Client: The target is holo-[acyl-carrier-protein] synthase from Bacillaceae: MIIGIGIDLVEIPRIKGIIENKGSHFLQKVFTQKELAGAPLNPQRKIEYLAGRFAGKEAVAKAFGTGIGKQLNWKDIEISSLDSGKPIVVIKSTEVEKENLTIHISISHTKTIAIAKVIIEQI

The starting nanobody, numbered sequentially, is: QVQLVESGGRLVQTGGSLRLSCAASGDLGPGSIMGWFRQAPGKEREFVAAIVLFNGKTYYADSVAGRFTISRDNAKNTVALQMNSLKPEDTAIYYCAAISFRNKNGLKIYWGQGTQVTVSS

Here is the predicted structure of the unmutated complex.
């Protein structure tokens, strides 16, 4: 049974600008160390990766119905990759119900936009 | 397979208004998004506006917020972009896009052929 859907879309130049102006502060606020360690070395691909994870975290929070906030903050949502490159979601907060849920995520981008869709399914 | 057909691009003067339309054929699937991108000469294709078809939620690029409005026509799988207070910087080929979710783990982006908008001084 699908119990939540979240979609988010972010402009990649906006993320690039934030990183260039606020760098370490933005990265440490939004991303887990695992996410940062998994980022590509190529600067353009790194920005695309980070923009995708940013949109993904927003989409997850929307799918739970909370938005990004006290119940489910940026680092409470960790988007890892399988070896295939497929993104997977790990929820670290104890303030949202996550038992018996499967979280599906899709992330794609153009040169200028990152798009994420999240579907939460109850088993 | 999804096909997208844009219409409405033309020459307008600075400060003018224009309405673009895009009709989708084919099955987009639940949770689909339709929207508009644009490409000026020598530039990358950039996002303009999008609407989530099932709930009407809209997204706008900062450069067009407050001037452009995206809407949907429920009867025809059609979206429109109302463009007001046009500037020469809005000159571009405008592409309709559909983001289709065929399954829980995948998405696909479909593009139209584009319609030219030219804003003169």
């Amino acid at each position: 049974m699908i119990i939540g859907i979240g979609i988010d879309l972010v402009e990649i130049p906006r993320i690039k600008g934030i990183i260039e102006n606020k760098g370490s502060h933005f990265l440490q606020k939004v991303f887990t160390q695992k996410e940062l360690a998994g980022a590509p070395l190529n600067p353009q691909r790194k920005i695309e990766y980070l923009a995708g994870r940013f949109a993904g975290k927003e989409a997850v929070a929307k799918a739970f119905g909370t938005g990004i906030g006290k119940q489910l903050n940026w680092k409470d949502i960790e988007i890892s990759s399988l070896d295939s490159g497929k993104p997977i979601v790990v929820i670290k907060s104890t303030e949202v119900e996550k038992e018996n849920l499967t979280i599906h995520i899709s992330i794609s981008h153009t040169k200028t936009i990152a798009i994420a869709k999240v579907i939460i399914e109850q088993i | 397979q999804v096909q997208l057909v844009e219409s409405g691009g033309r020459l307008v003067q600075t400060g003018g208004s224009l309405r673009l339309s895009c009709a989708a054929s084919g099955d987009l699937g639940p949770g689909s998004i339709m929207g508009w991108f644009r490409q000026a000469p020598g530039k990358e294709r950039e996002f303009v506006a999008a609407i989530v078809l099932f709930n009407g939620k809209t997204y706008y690029a900062d450069s067009v917020a407050g001037r452009f409005t995206i809407s949907r026509d429920n009867a025809k799988n059609t979206v429109a972009l109302q463009m007001n207070s046009l500037k020469p910087e809005d000159t571009a080929i405008y592409y309709c896009a559909a983001i289709s979710f065929r399954n829980k783990n995948g998405l696909k982006i479909y593009w139209g052929q584009g319609t030219q908008v030219t804003v003169s001084s």

Consultant: Every structure and binding outcome here is computed, and none comes from measurement.

Client: What does N105H/L107Q do in the nanobody's CDR3?

Consultant: Predicted affinity is lower. Neither this variant nor the start settles into a reliable pose, so contacts cannot explain the drop. The start remains the parent sequence.

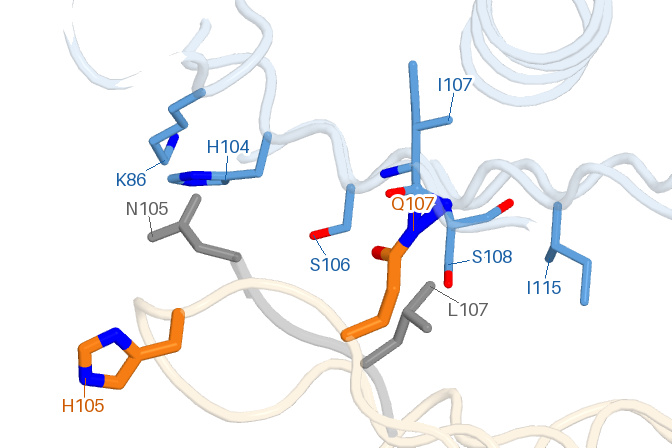
N105H/L107Q near target Ser106 and Ser108, with old side chains gray, new ones orange and target residues blue. Each close-up shows one of several predicted models, with close polar atoms joined by dashes; the discussion ignores those that don't recur across predictions.

Client: What about P30L/F101W?

Consultant: This is expected to be a stronger binder, and it becomes the parent sequence. A defined pose emerges. In CDR1, Leu30 rests against target Ile5 and makes a backbone hydrogen bond to target Lys117. In CDR3, Trp101 lies across target Ser106, Ile115 and Lys117. Larger nonpolar side chains plausibly suit these strands, though the swaps share the credit.

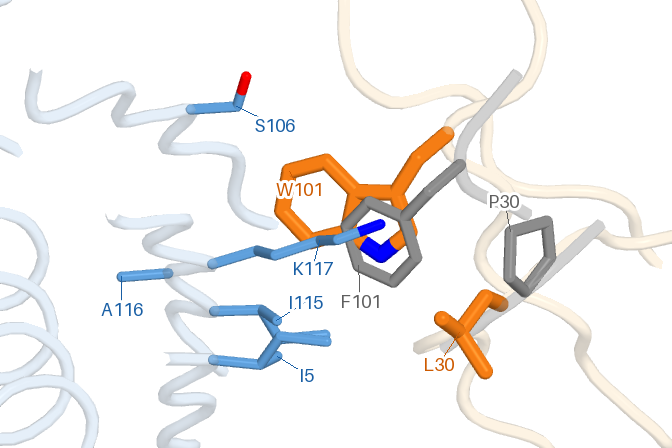
P30L/F101W beside target Ile5, Ser106, Ile115 and Lys117.

Client: And V52G/L107I?

Consultant: Predicted affinity is much lower, so both swaps are dropped. In the parent sequence, CDR2's Val52 meets target Ile7 and Leu107 meets target Ser108, but the variant has no dependable pose. Glycine removes a hydrophobic side chain and isoleucine branches closer to the backbone; either could spoil the fit.

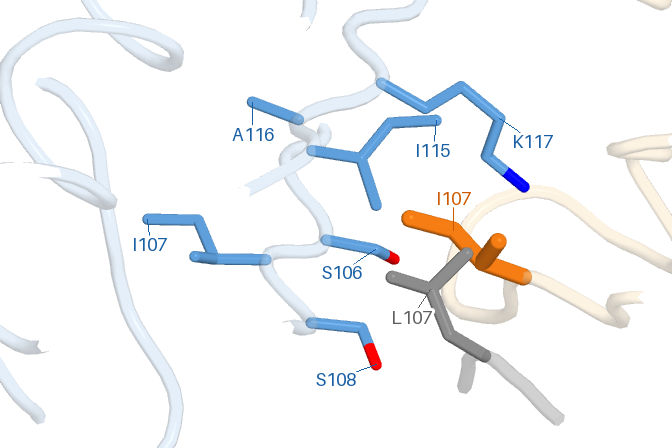
L107I near target Ser106, Ser108 and Ile115.

Client: How does G31D/M34L/K104D/G106E fare?

Consultant: It is expected to be a stronger binder, and all four swaps carry forward. Where CDR1's Gly31 only grazes the target, Asp31 forms a salt bridge with its Lys117. Asp104, replacing a lysine, brushes that same residue, so charge complementarity is a likely contributor. Leu34 and Glu106 make no lasting contact. Elsewhere, binder Asp62 gains a backbone hydrogen bond to target Glu11, while Leu30 loses its hydrogen bond and Ile33 leaves target Ile7.

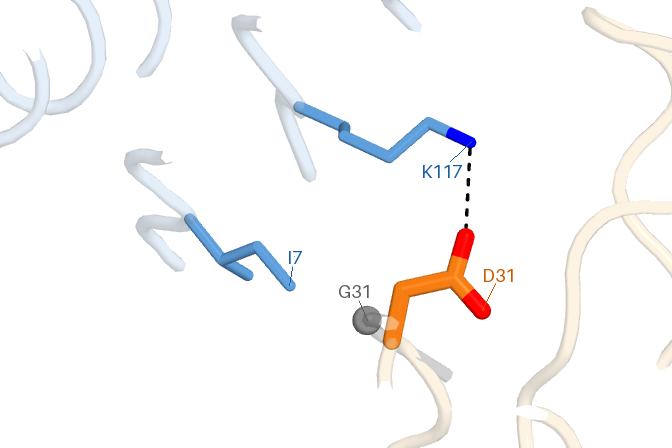
G31D with target Ile7 and Lys117.

Client: What happens with Y59N/N105G?

Consultant: Predicted affinity is far lower, the pose becomes uncertain, and the parent sequence stays. CDR2's Tyr59 normally covers target Asp8 and Leu9 and hydrogen-bonds to Asp8, Lys62 and the Ile7 backbone. Asparagine probably lacks the reach for that. Glycine also removes the side chain of Asn105, which sits against target Ser106.

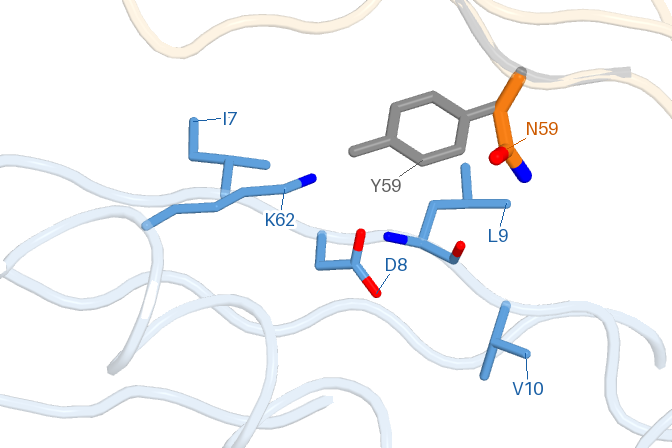
Y59N laid onto the parent sequence's pose, near target Ile7, Asp8, Leu9 and Lys62.

Client: What about D31N/Y59W?

Consultant: That makes for an expected weaker binder, which is set aside. Trp59 still covers target Asp8 and Leu9 but loses tyrosine's hydrogen bonds, while neutral Asn31 gives up the salt bridge to target Lys117. Binder Phe54 also leaves target Ile5. Aromatic bulk alone seems not to replace the polar contacts.

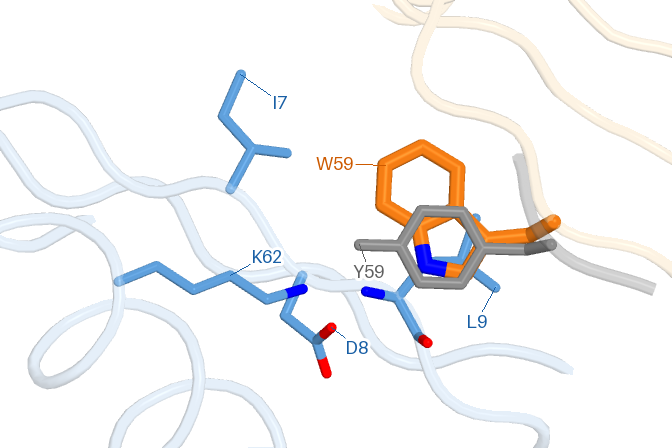
Y59W beside target Ile7, Asp8, Leu9 and Lys62.

Client: And D31N/L107K?

Consultant: Predicted affinity is lower, leaving the parent sequence in place. Asn31 touches target Lys117 without a salt bridge. Lys107 hydrogen-bonds to the backbone of target Ile107 but loses leucine's contact with target Ile115. Binder Phe37 gains target Thr110, while Tyr59 loses its bond to target Asp8. The gains apparently fail to cover the losses.

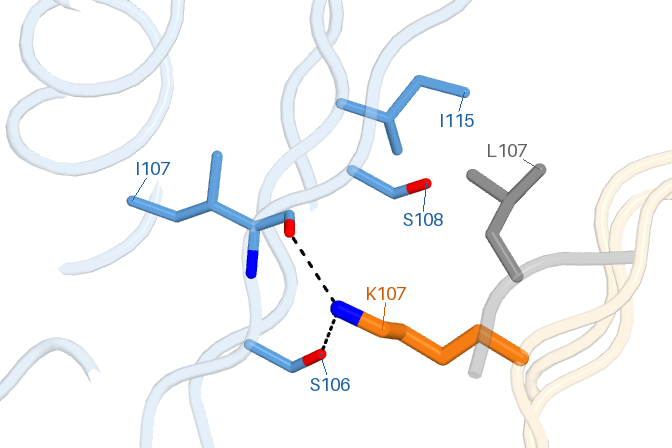
L107K near target Ile107, Ser108 and Ile115.

Client: What does L28I/L30G do in CDR1?

Consultant: Predicted affinity is about the same, and the parent sequence is kept. Neither position holds the target steadily before or after, so Leu30's earlier contact with target Ile5 appears dispensable here. Binder Ile33 regains target Ile7, while Asp31 fits less closely against target Lys117.

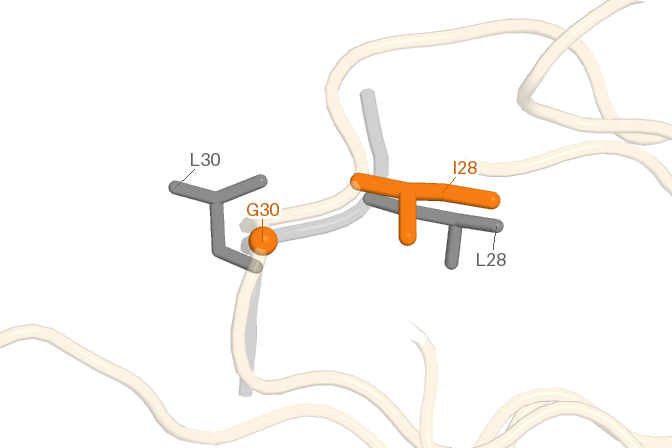
L28I/L30G, with no target residue close enough to draw.

Client: How about K57R/Y59D?

Consultant: A much weaker binder is expected, and it is discarded. No reliable pose remains. Aspartate removes Tyr59's ring and would put a negative charge near target Asp8. Arginine keeps a positive charge where CDR2's Lys57 skims target Lys62. Losing the tyrosine is the likelier cause, though it is not isolated.

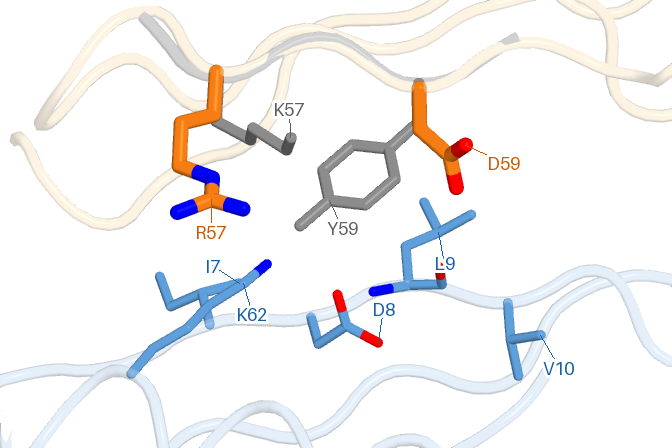
K57R/Y59D laid onto the parent sequence's pose, near target Asp8, Leu9 and Lys62.

Client: And N55D/K57H?

Consultant: Predicted affinity is higher, making this the parent sequence. Contacts change little: Asp55, like the asparagine, has no steady partner, His57 still skims target Lys62, and binder Ile33 picks up target Ile7. Making CDR2 less positive near that lysine may help.

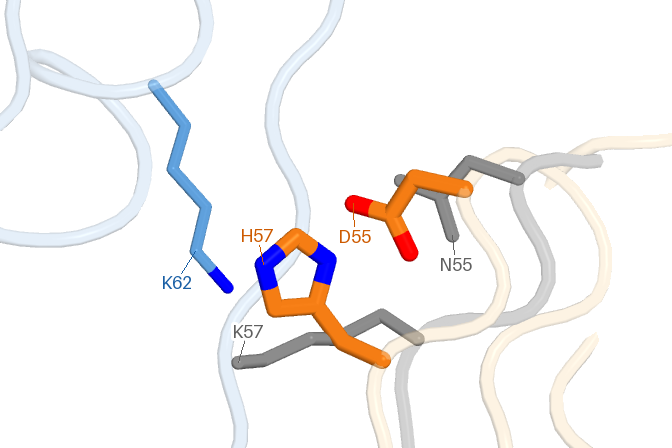
N55D/K57H near target Lys62.

Client: What comes of V52I/I109T?

Consultant: It is expected to be a stronger binder, so both swaps stay. Ile52 keeps valine's contact with target Ile7, perhaps filling the space better, and CDR3's Thr109 grazes target Thr110 as isoleucine does. Binder Trp101 gains target Ile107 and binder Leu107 gains target His109, while Ile33 and Phe47 lose target Ile7 and Leu9, respectively. No single cause stands out.

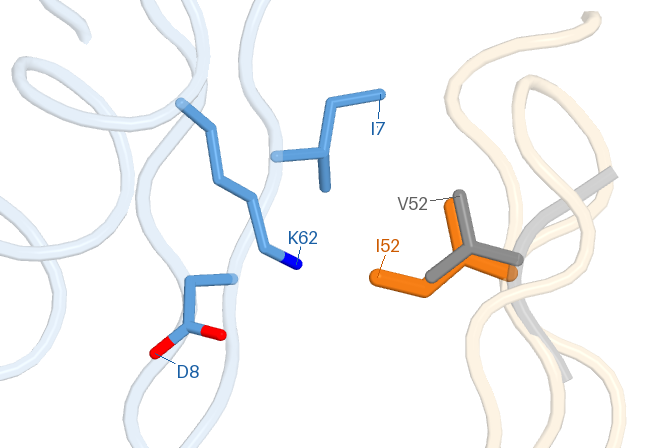
V52I beside target Ile7, Asp8 and Lys62.

Client: What about H57K/R102V?

Consultant: Predicted affinity is essentially unchanged, and the parent sequence stands. His57 rests against target Lys62, whereas Lys57 brings a like charge close to it. CDR3 position 102 has no steady contact either way. Any repulsion is apparently small, or offset by removing the arginine.

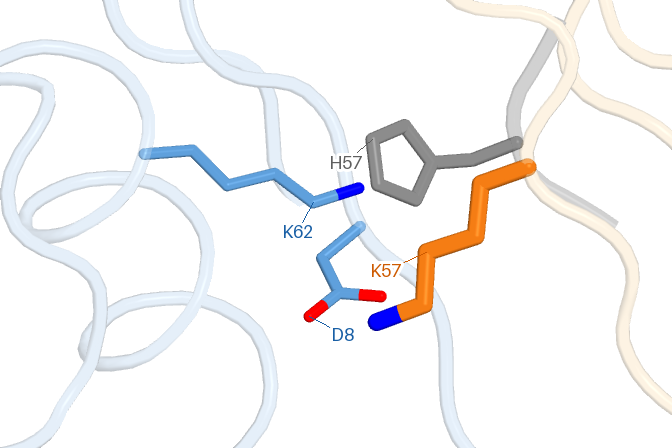
H57K near target Asp8 and Lys62.

Client: And I33M/F54A/N105A/L107W?

Consultant: This variant is expected to be a far weaker binder and is not kept. Met33 preserves contact with target Leu9 and Ile115, but Ala54 loses target Ile5, and Ala105 loses a backbone hydrogen bond to target Ser108. Trp107 keeps Ser108 yet misses leucine's other partners, His109 and Ile115. Binder Trp101 and Asp104 also lose contacts, suggesting a displaced CDR3 that new framework contacts from Phe37 and Phe47 cannot offset.

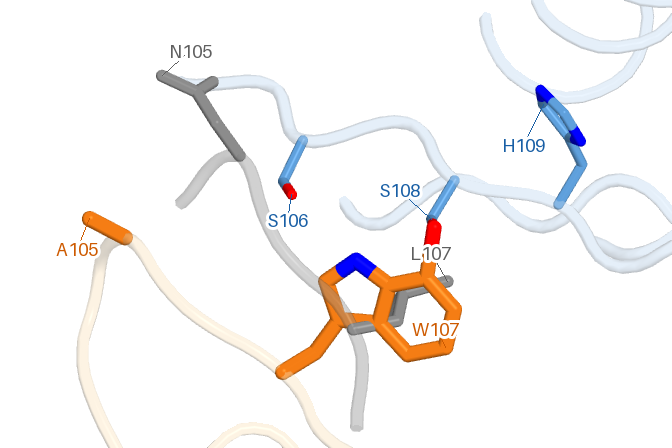
N105A/L107W near target Ser106, Ser108 and His109, with the old binder laid onto the new pose.

Client: How does F54V/W101T do?

Consultant: Predicted affinity is much lower, so the parent sequence holds. Trp101 spans target residues 106 to 108 and 115 to 117, whereas Thr101 reaches only Lys117, albeit with a hydrogen bond. Val54 merely brushes target Ile5, which phenylalanine covers, and binder Leu107 loses target His109. Both positions seem to need a broad side chain.

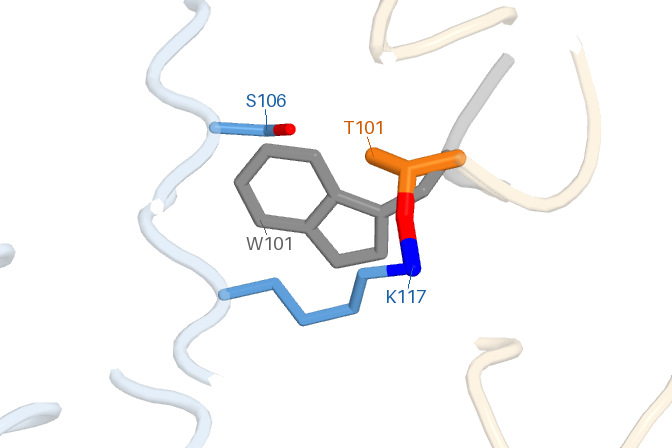
W101T near target Ser106 and Lys117, with the old binder laid onto the new pose.

Client: What about D55E/N105G?

Consultant: A much weaker binder is expected, and neither swap is retained. The longer Glu55 forms a salt bridge with target Lys62, which Asp55 only grazes, and binder Phe47 regains target Leu9. However, Gly105 loses the backbone bond to target Ser108, and Trp101 lifts off target residues 106 to 108. Glycine may loosen CDR3 enough to outweigh the gains.

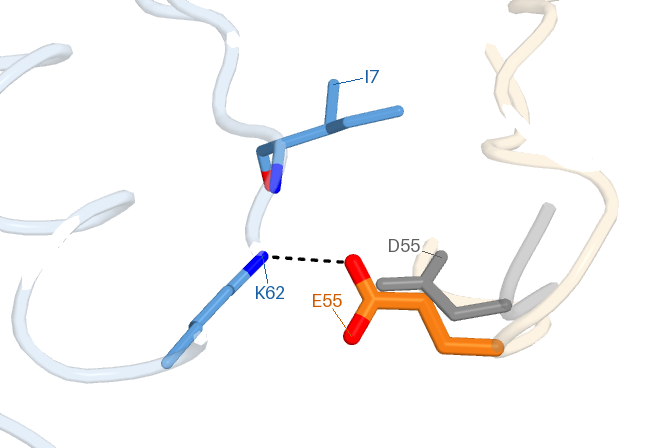
D55E beside target Ile7 and Lys62.

Client: And I33V/K108E?

Consultant: Predicted affinity is higher, and this becomes the parent sequence. The smaller Val33 keeps target Leu9 but loses Ile115, and CDR3 position 108 has no steady partner either way. The gains lie in the framework, where Tyr60 makes a backbone hydrogen bond and Asp62 a salt bridge, both to target Arg14. A small shift in seating or the added negative charge could be responsible.

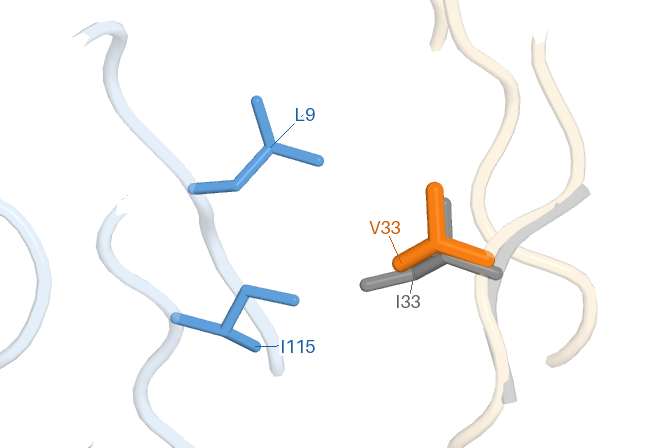
I33V near target Leu9 and Ile115.

Client: What does D31G/I52Y/Y59H/N105S give?

Consultant: It gives far lower predicted affinity and is set aside. Gly31 loses the salt bridge to target Lys117. Tyr52 leaves target Ile7 for Leu9, and His59 trades hydrogen bonds with target Asp8 and Lys62 for one with Glu11. Ser105 keeps the backbone bond to target Ser108. Binder Val33, Asp55 and Tyr60 lose their holds on target Leu9, Lys62 and Arg14, suggesting that the interface shifts.

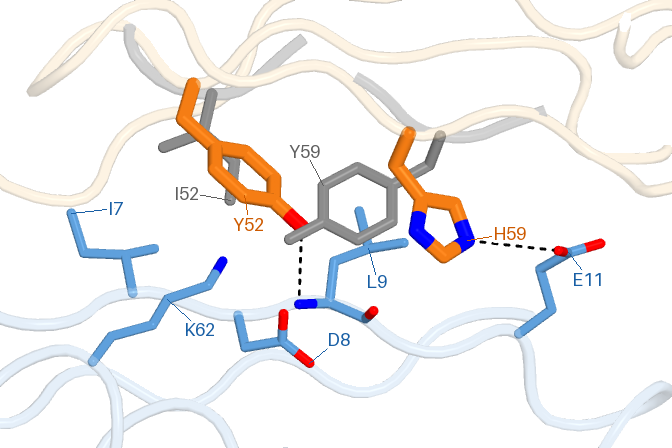
I52Y/Y59H among target Ile7, Asp8, Leu9, Glu11 and Lys62.

Client: And D55Q/W101Q/D104Q/L107H?

Consultant: It is expected to be a much weaker binder, so the parent sequence stays. No trustworthy pose survives. In the parent sequence, Asp55 forms a salt bridge with target Lys62, Asp104 has a backbone bond to target Ser106, and Trp101 and Leu107 cover target Ser108 and Ile115. Removing both charges and both hydrophobic side chains probably costs too much together.

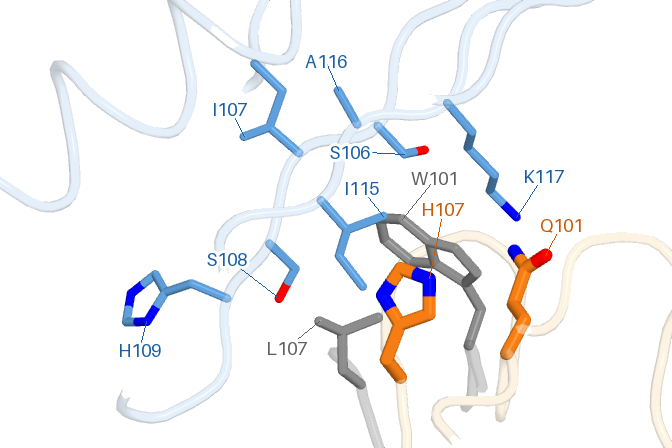
W101Q/L107H laid onto the parent sequence's pose, near target Ser106, Ser108, Ile115 and Lys117.

Client: Which design is best overall?

Consultant: The I33V/K108E variant, with its inherited swaps, has a confidently modelled interface and far higher predicted affinity than the start: QVQLVESGGRLVQTGGSLRLSCAASGDLGLDSVLGWFRQAPGKEREFVAAIILFDGHTYYADSVAGRFTISRDNAKNTVALQMNSLKPEDTAIYYCAAISWRNDNELETYWGQGTQVTVSS

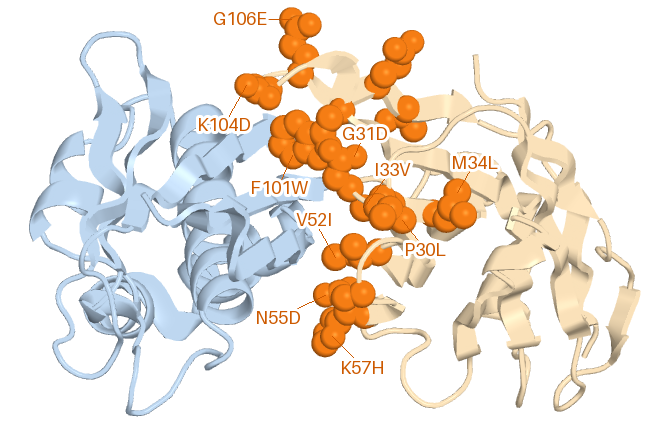
The final complex, with the target pale blue, the binder pale orange and side chains differing from the start as orange spheres.

Client: What does this target want from a binder?

Consultant: The predictions favor hydrophobic cover for its strands: binder Trp101 and Leu107 over target Ser108 and Ile115, Ile99 against Ile115, Phe54 over Ile5, Ile52 against Ile7, and Val33 against Leu9. Binder Tyr59 supplies both a ring and hydrogen bonds to target Asp8 and Lys62, while Asp104 and Asn105 make backbone bonds to target Ser106 and Ser108.

They also favor acidic partners for the surrounding positive charges: binder Asp31 for target Lys117, Asp55 for Lys62, and framework Asp62 and Glu44 for Arg14 and Lys111.

They disfavor shrinking the binder's aromatics at 54 and 101, replacing Tyr59 or Leu107, neutralizing Asp31, and placing glycine at 52 or 105. Because every variant combines swaps, each of these single-position preferences remains an inference.